User: The target is a Microbacterium PIN domain nuclease from a toxin-antitoxin system: MTSFLLDTHVWLWMLDDNPRLRGRIRAIVQDESSDLHLSAASLWEISIKMHQGRLRLAGSTEEHLRDRLRVTRVSAVPIDASDAFAAGALPHHHADPFDRMIVTHARALKVPLLTADPRLAAYDVETVMD

The starting binder is a nanobody: QVQLVETGGGLVQAGGSLRLSCATSGFTVSLYVSGWYRQAPGKERELVASIGLMGNARYADSVKGRFTISRDNAKNTISLEMNSLKPDDTAVYYCNIRVAIVGGITNWGQGTQVTVSS

A model of the two together, with the target as the first chain:
Amino acid sequence: MTSFLLDTHVWLWMLDDNPRLRGRIRAIVQDESSDLHLSAASLWEISIKMHQGRLRLAGSTEEHLRDRLRVTRVSAVPIDASDAFAAGALPHHHADPFDRMIVTHARALKVPLLTADPRLAAYDVETVMD
Amino acid sequence: QVQLVETGGGLVQAGGSLRLSCATSGFTVSLYVSGWYRQAPGKERELVASIGLMGNARYADSVKGRFTISRDNAKNTISLEMNSLKPDDTAVYYCNIRVAIVGGITNWGQGTQVTVSS
Repeated sequence: MTSFLLDTHVWLWMLDDNPRLRGRIRAIVQDESSDLHLSAASLWEISIKMHQGRLRLAGSTEEHLRDRLRVTRVSAVPIDASDAFAAGALPHHHADPFDRMIVTHARALKVPLLTADPRLAAYDVETVMD
Repeated sequence: QVQLVETGGGLVQAGGSLRLSCATSGFTVSLYVSGWYRQAPGKERELVASIGLMGNARYADSVKGRFTISRDNAKNTISLEMNSLKPDDTAVYYCNIRVAIVGGITNWGQGTQVTVSS
């Protein structure tokens, strides 16, 4: 069992069968032996976008999001105080606080981050891209 | 416990229209990508149309502009409106659902036959 952390867009692509989900990332998330994680920061980002009307999912309640985690076999990673301090201490390569927390969780779990954003490769974290 | 039942097929003249319906039970259709597939004799089953959780529809090039997929989450149904039908559209049509990346329902129903005569 190999563990991975998803960035927000990768999980949304999984849910929507988005053709951008291809190559190595697609192979990993389709593998039933993969242990997949999603930061609570991604869920927070999704909730904000849904509230603002910038993201529309069929069924938008908290229960729908929990059900989607379950059916995709993805575990949520909570944000604790240590995560918050670590995220603030990251080098200033990227300003997005959600991306900084996602990188922090990948580092804390010592797992590769599945992402299509090449800017995240600047951090001390293993990134997997197509 | 999970069931997919296709209806609405039949014999139609070229240029005609049909509406296929997929009754689903035992799961919440809004949690999955929904799709219509078809299989002509001697050919592999191919995806015809899909509709994602964000409501975006995708179509095979051969049916773009002629077919429309829709999903009714309250009725737990998936539909395919087929217009301007051609003899090449003749096939057995199946609905299915999946979570794009991890397994979903992989059992196929009987399908519904669509025959387009010239």

Where do they meet?

Reply: With each chain numbered sequentially, binder CDR2 gathers around target Leu15 and Asp16. CDR3 meets target Asp17 and a hydrophobic patch of Met14, Leu21 and Val29, while CDR1 reaches target Asp67. All structures and outcomes here are computed, and would need testing by experiment.

User: Would R58E be a step backward for this binder?

Reply: Yes, predicted binding worsens. Binder Arg58 in CDR2 forms a salt bridge with target Asp16 and hydrogen-bonds to its backbone. The candidate cannot be placed reliably, but glutamate probably repels this acidic loop.

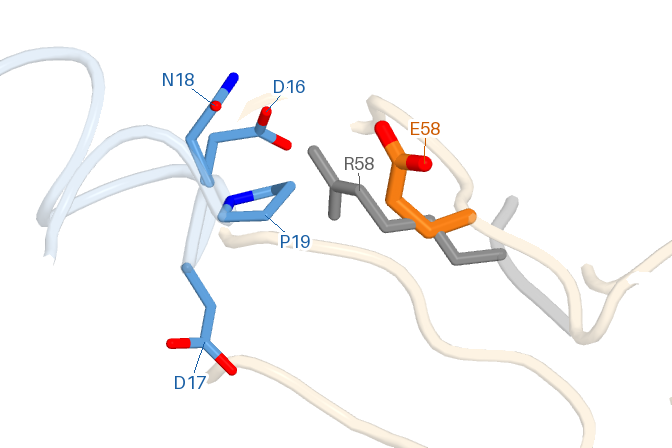
R58E near target Asp16 and Asp17, with the old side chain gray, the new orange and target residues blue. Dashes in these pictures mark polar contacts in a single prediction; only those that persist from model to model count as bonds in the text.

User: Could you estimate whether M54L strengthens, weakens or preserves binding?

Reply: Preserves it, by this estimate. In CDR2, leucine retains contact with target Asp16 and Leu57 but loses methionine's packing against Leu12 and Leu55. The starting design remains the reference, our best so far.

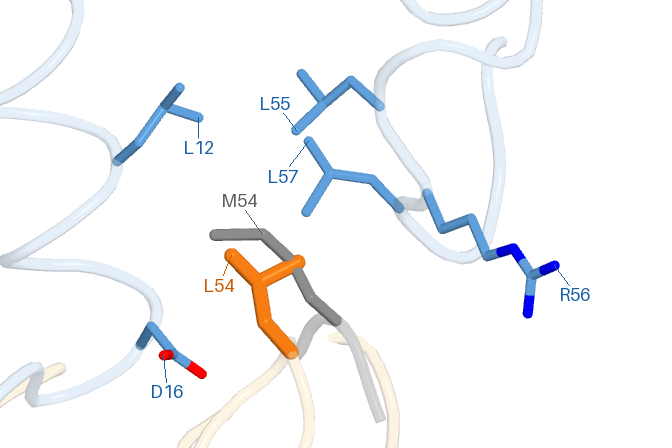
M54L among target Leu12, Asp16, Leu55 and Leu57.

User: Does V102G leave binding unchanged?

Reply: Yes, essentially unchanged in the prediction. Binder Val102 in CDR3 only grazes target Val29 and Arg73, so glycine seems to sacrifice little. The reference keeps valine.

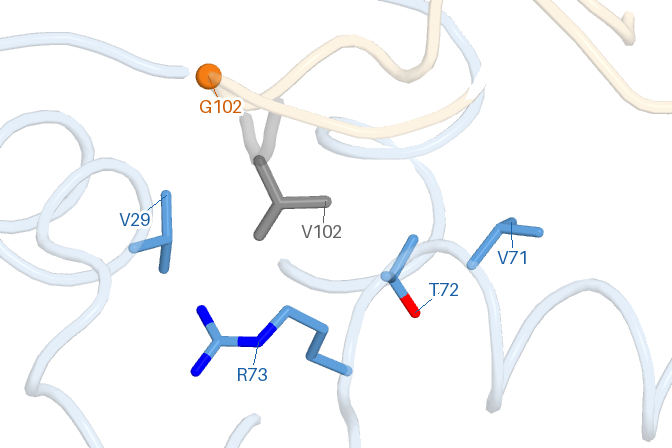
V102G near target Val29 and Arg73.

User: Is R58N harmful or helpful?

Reply: Harmful, the prediction suggests. No dependable structure emerges, but asparagine is uncharged and may be too short to replace arginine's bonds to the loop around target Asp16.

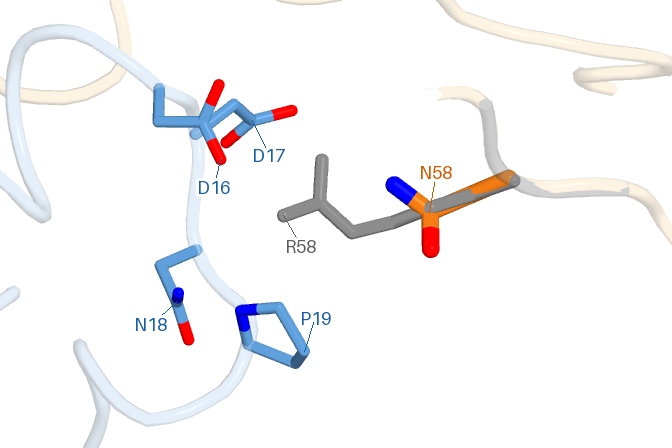
R58N overlaid on the reference pose, near target Asp16 and Pro19.

User: If we swap in S30Q, does the binder hold on any differently?

Reply: Yes, it is predicted to lose hold. Binder Ser30 in CDR1 merely brushes target Ala58 and Arg68, and the candidate's placement is uncertain, so contacts do not explain this.

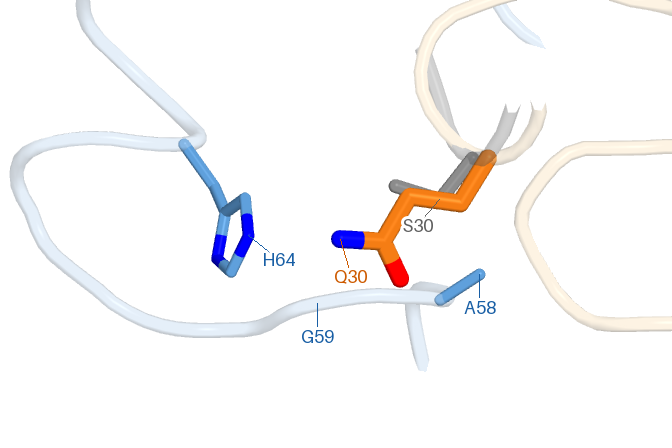
S30Q overlaid on the reference pose, near target Ala58 and His64.

User: Claim: R58D+A100V and the reference bind about equally. True or false?

Reply: False; computed binding is worse, with no trustworthy pose. Aspartate puts a negative charge where arginine pairs with target Asp16, a plausible cause. However, binder Ala100 in CDR3, resting against target Asp17, changes too.

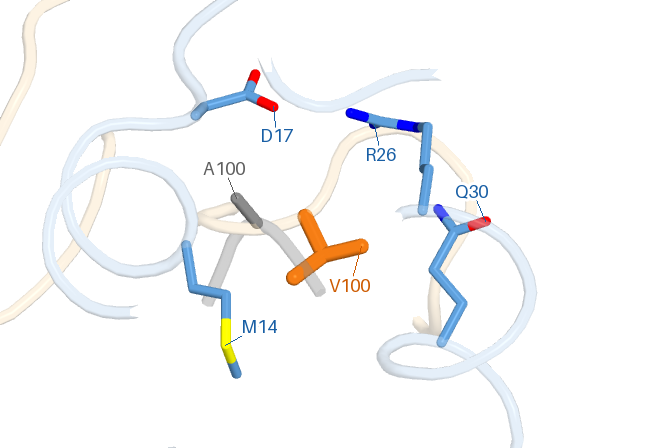
A100V overlaid on the reference pose, near target Met14 and Asp17.

User: Would V33Y+R98N be a step backward?

Reply: Yes, modelled binding worsens, and the arrangement is unclear. Tyrosine may crowd the spot where CDR1's Val33 meets target Asp16 and Asp17, while replacing CDR3's Arg98 removes a salt bridge to target Asp17. Either could matter.

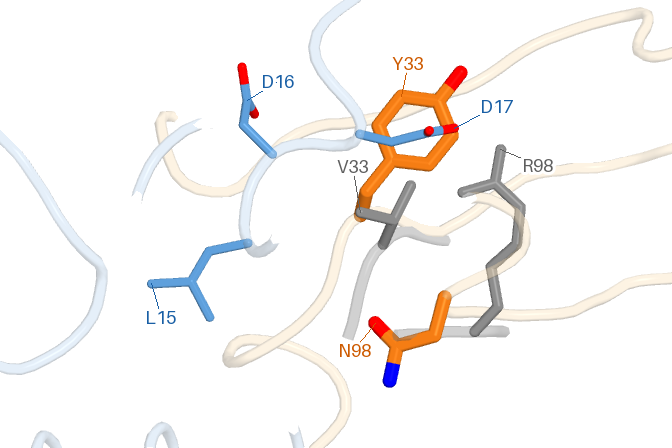
V33Y+R98N beside target Leu15, Asp16 and Asp17.

User: What is your best estimate for S30V+L53M: stronger, weaker or preserved binding?

Reply: Weaker, by this estimate. Binder Ser30 is peripheral, whereas Leu53 in CDR2 nestles against target Leu15 and Arg68 and bonds through its backbone to Asp16 and Ala58. Methionine might disturb that fit, but the pose is unresolved and neither replacement is isolated.

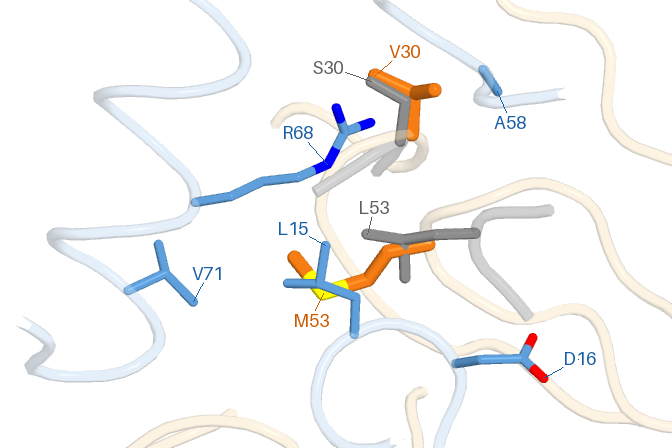
S30V+L53M near target Leu15, Ala58 and Arg68.

User: Does T28D leave binding unchanged?

Reply: No, predicted binding goes up, making this the reference. Binder Thr28 in CDR1 has no lasting contact, and aspartate just reaches target His64. Favorable electrostatics are possible, though so faint a contact explains little.

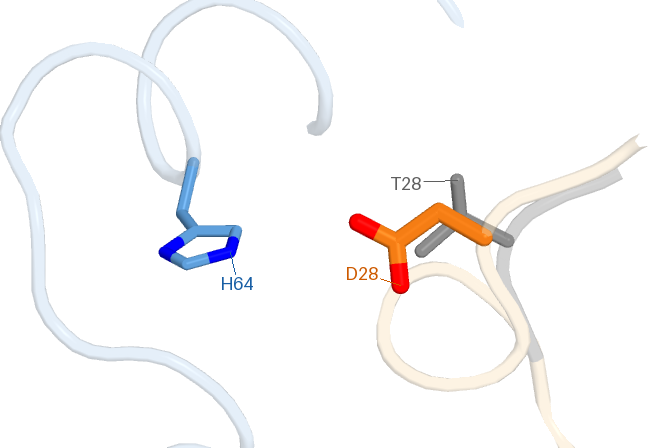
T28D beside target His64.

User: Is N56S+I101V harmful or helpful?

Reply: Neither, as computed, so the reference stands. Serine preserves the hydrogen bond from CDR2's Asn56 to target Asp16. In CDR3, valine trades Ile101's contacts with target Met14, Leu21, Arg26 and Val29 for Gln30.

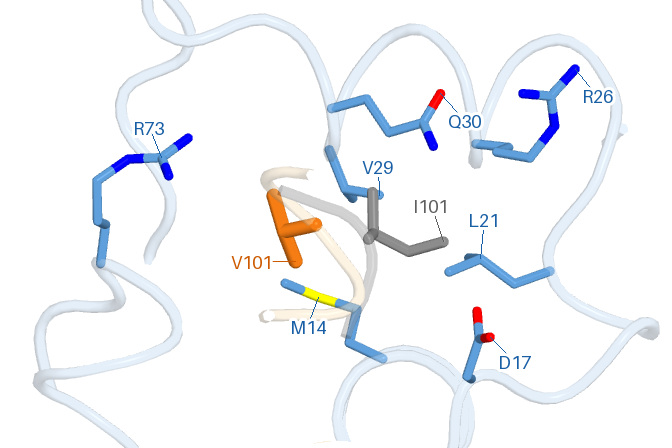
I101V near target Met14, Leu21, Val29 and Gln30.

User: With I101P swapped in, does the binder hold on differently?

Reply: Yes, it is expected to hold on better, and becomes the reference. Proline retains target Leu21 and Val29, loses Met14 and Arg26, and adds Gln30. Its ring may steady CDR3 in a suitable shape.

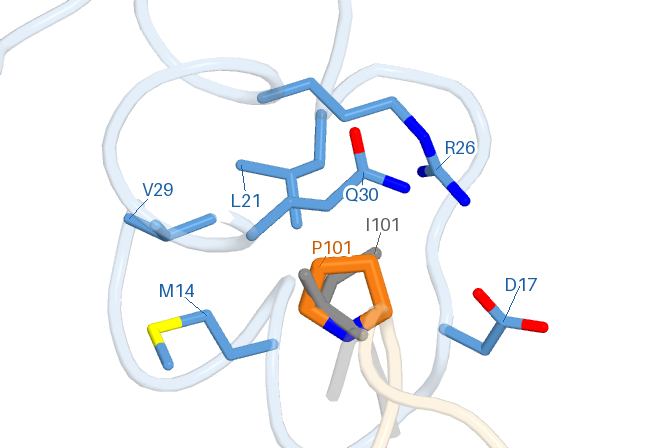
I101P near target Leu21, Val29 and Gln30.

User: Claim: R98T and the reference bind about equally. True or false?

Reply: False; the candidate is predicted to bind worse. Arginine's salt bridge to target Asp17 disappears, and short, neutral threonine finds no stable partner, suggesting that the charge pair matters.

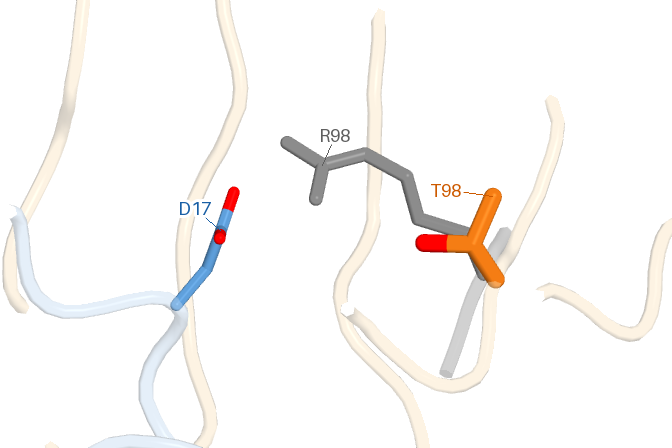
R98T beside target Asp17.

User: Would S50T+A100R+P101I be a step backward?

Reply: Yes, predicted binding worsens despite new contacts. In CDR2, Thr50 gains a hydrogen bond to target Asp17. Binder Arg100 leaves alanine's contact with Asp17 and bonds to the target backbone at Asp31, Ser34, Thr72 and Arg73, but approaches Arg73's positive charge. Binder Ile101 adds target Arg26 while undoing the favorable proline, and binder Arg58 loses its bonds to target Asp16. Any of these costs could contribute.

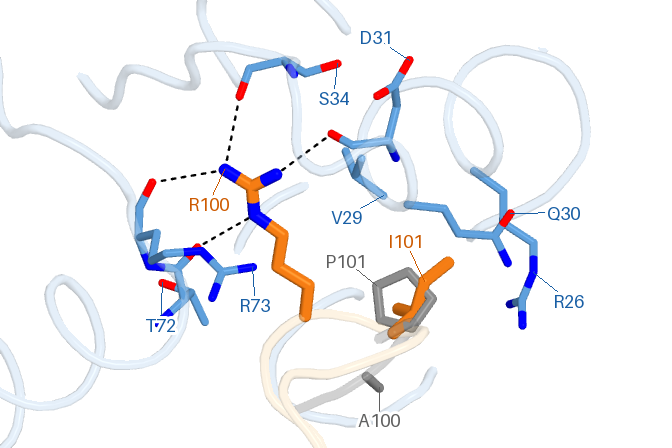
A100R+P101I near target Val29, Asp31 and Arg73.

User: Would you estimate that V33I+M54L+N56L strengthens, weakens or preserves binding?

Reply: Strengthens, by this estimate, and all three enter the reference. Binder Ile33 adds packing against target Leu15, Leu54 retains methionine's contacts, and Leu56 gives up a hydrogen bond to lie against target Asp16 and Asn18. Binder Arg58 shifts its bonds from target Asp16 to Asp17. Since M54L alone is neutral earlier, the other two may contribute more.

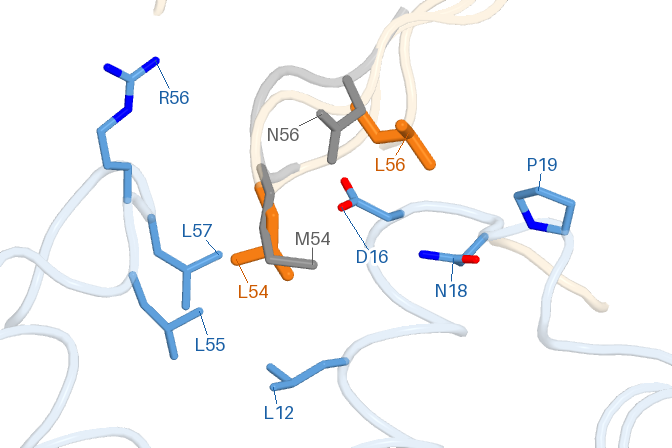
M54L+N56L near target Leu12, Asp16 and Asn18.

User: Does R58Q leave binding unchanged?

Reply: No, computed binding goes up, and glutamine joins the reference. The salt bridge goes, but the hydrogen bond to target Asp17's backbone and the contact with Pro19 remain. Reach and hydrogen bonding may matter more than positive charge: asparagine is shorter, and glutamate and aspartate are acidic. Those candidates have different neighboring residues, however.

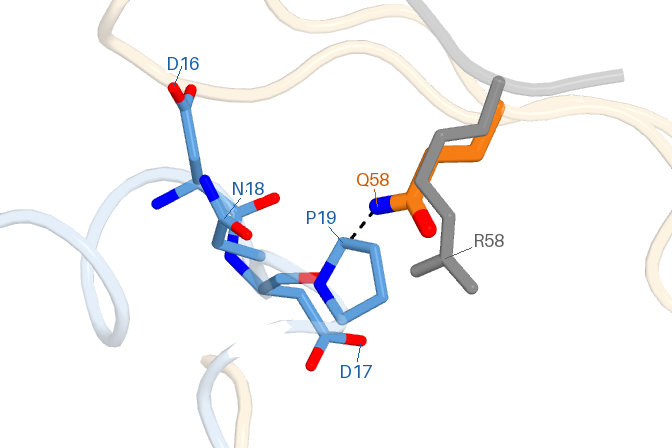
R58Q beside target Asp17 and Pro19.

User: Is L53V+A100I harmful or helpful?

Reply: Helpful, according to the prediction, so both carry forward. Binder Val53 keeps leucine's contacts, while Ile100 extends beyond target Asp17 to Met14, Leu21 and Val29. Filling that hydrophobic patch is a plausible reason, though binder Leu31 also gains target Arg68 and Val71, and neither replacement is tested alone.

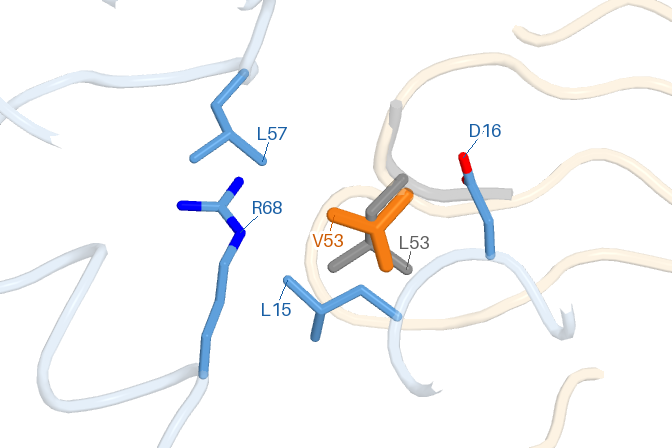
L53V near target Leu15, Asp16 and Arg68.

User: If we swap in P101V, does the hold change?

Reply: Not really; it is modelled about the same. Valine touches target Glu32 in place of Gln30, whose backbone now bonds with binder Val102. Binder Gln58 loses a hydrogen bond to target Asp16, perhaps offsetting that gain. Proline stays.

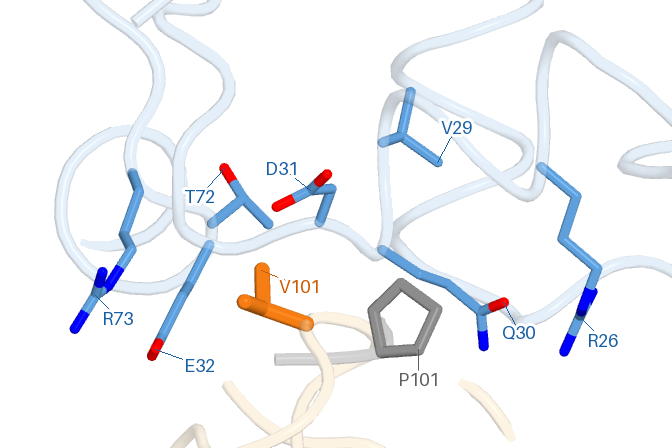
P101V near target Gln30 and Glu32.

User: Which design is best overall?

Reply: The one carrying T28D+V33I+L53V+M54L+N56L+R58Q+A100I+I101P, which has a confidently modelled interface and is predicted to bind far better than the start: QVQLVETGGGLVQAGGSLRLSCATSGFDVSLYISGWYRQAPGKERELVASIGVLGLAQYADSVKGRFTISRDNAKNTISLEMNSLKPDDTAVYYCNIRVIPVGGITNWGQGTQVTVSS

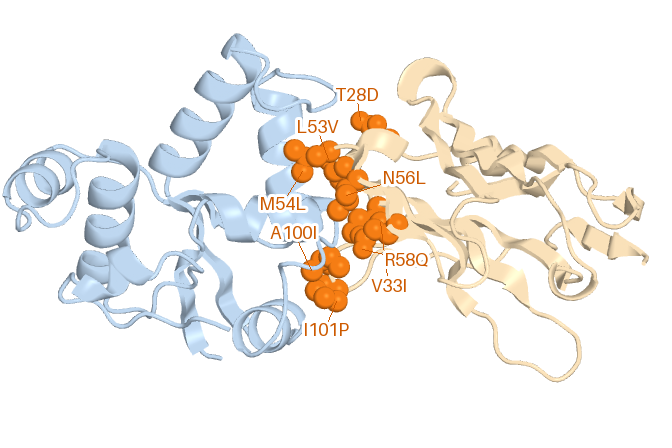
The final complex, with the target pale blue, the binder pale orange and replaced side chains as orange spheres.

User: What does this target want from a binder?

Reply: The predictions favor surrounding target Asp16 and Asp17 with polar partners: backbone hydrogen bonds from binder Val53, Leu54 and Gly55, a salt bridge from Arg98, and a long, neutral hydrogen-bond donor in Gln58. Around these they favor aliphatic side chains at binder positions 33, 53, 54 and 56, with Ile100 on the hydrophobic patch, although these arrive in combinations. Binder Pro101 and peripheral Asp28 each help, while Leu31, Tyr32 and Val99 cover target Val71.

They disfavor acidic or short side chains at binder position 58, losing Arg98, and glutamine at 30. Tyrosine at 33, methionine at 53 and arginine at 100 are also suspect, though only from combined replacements.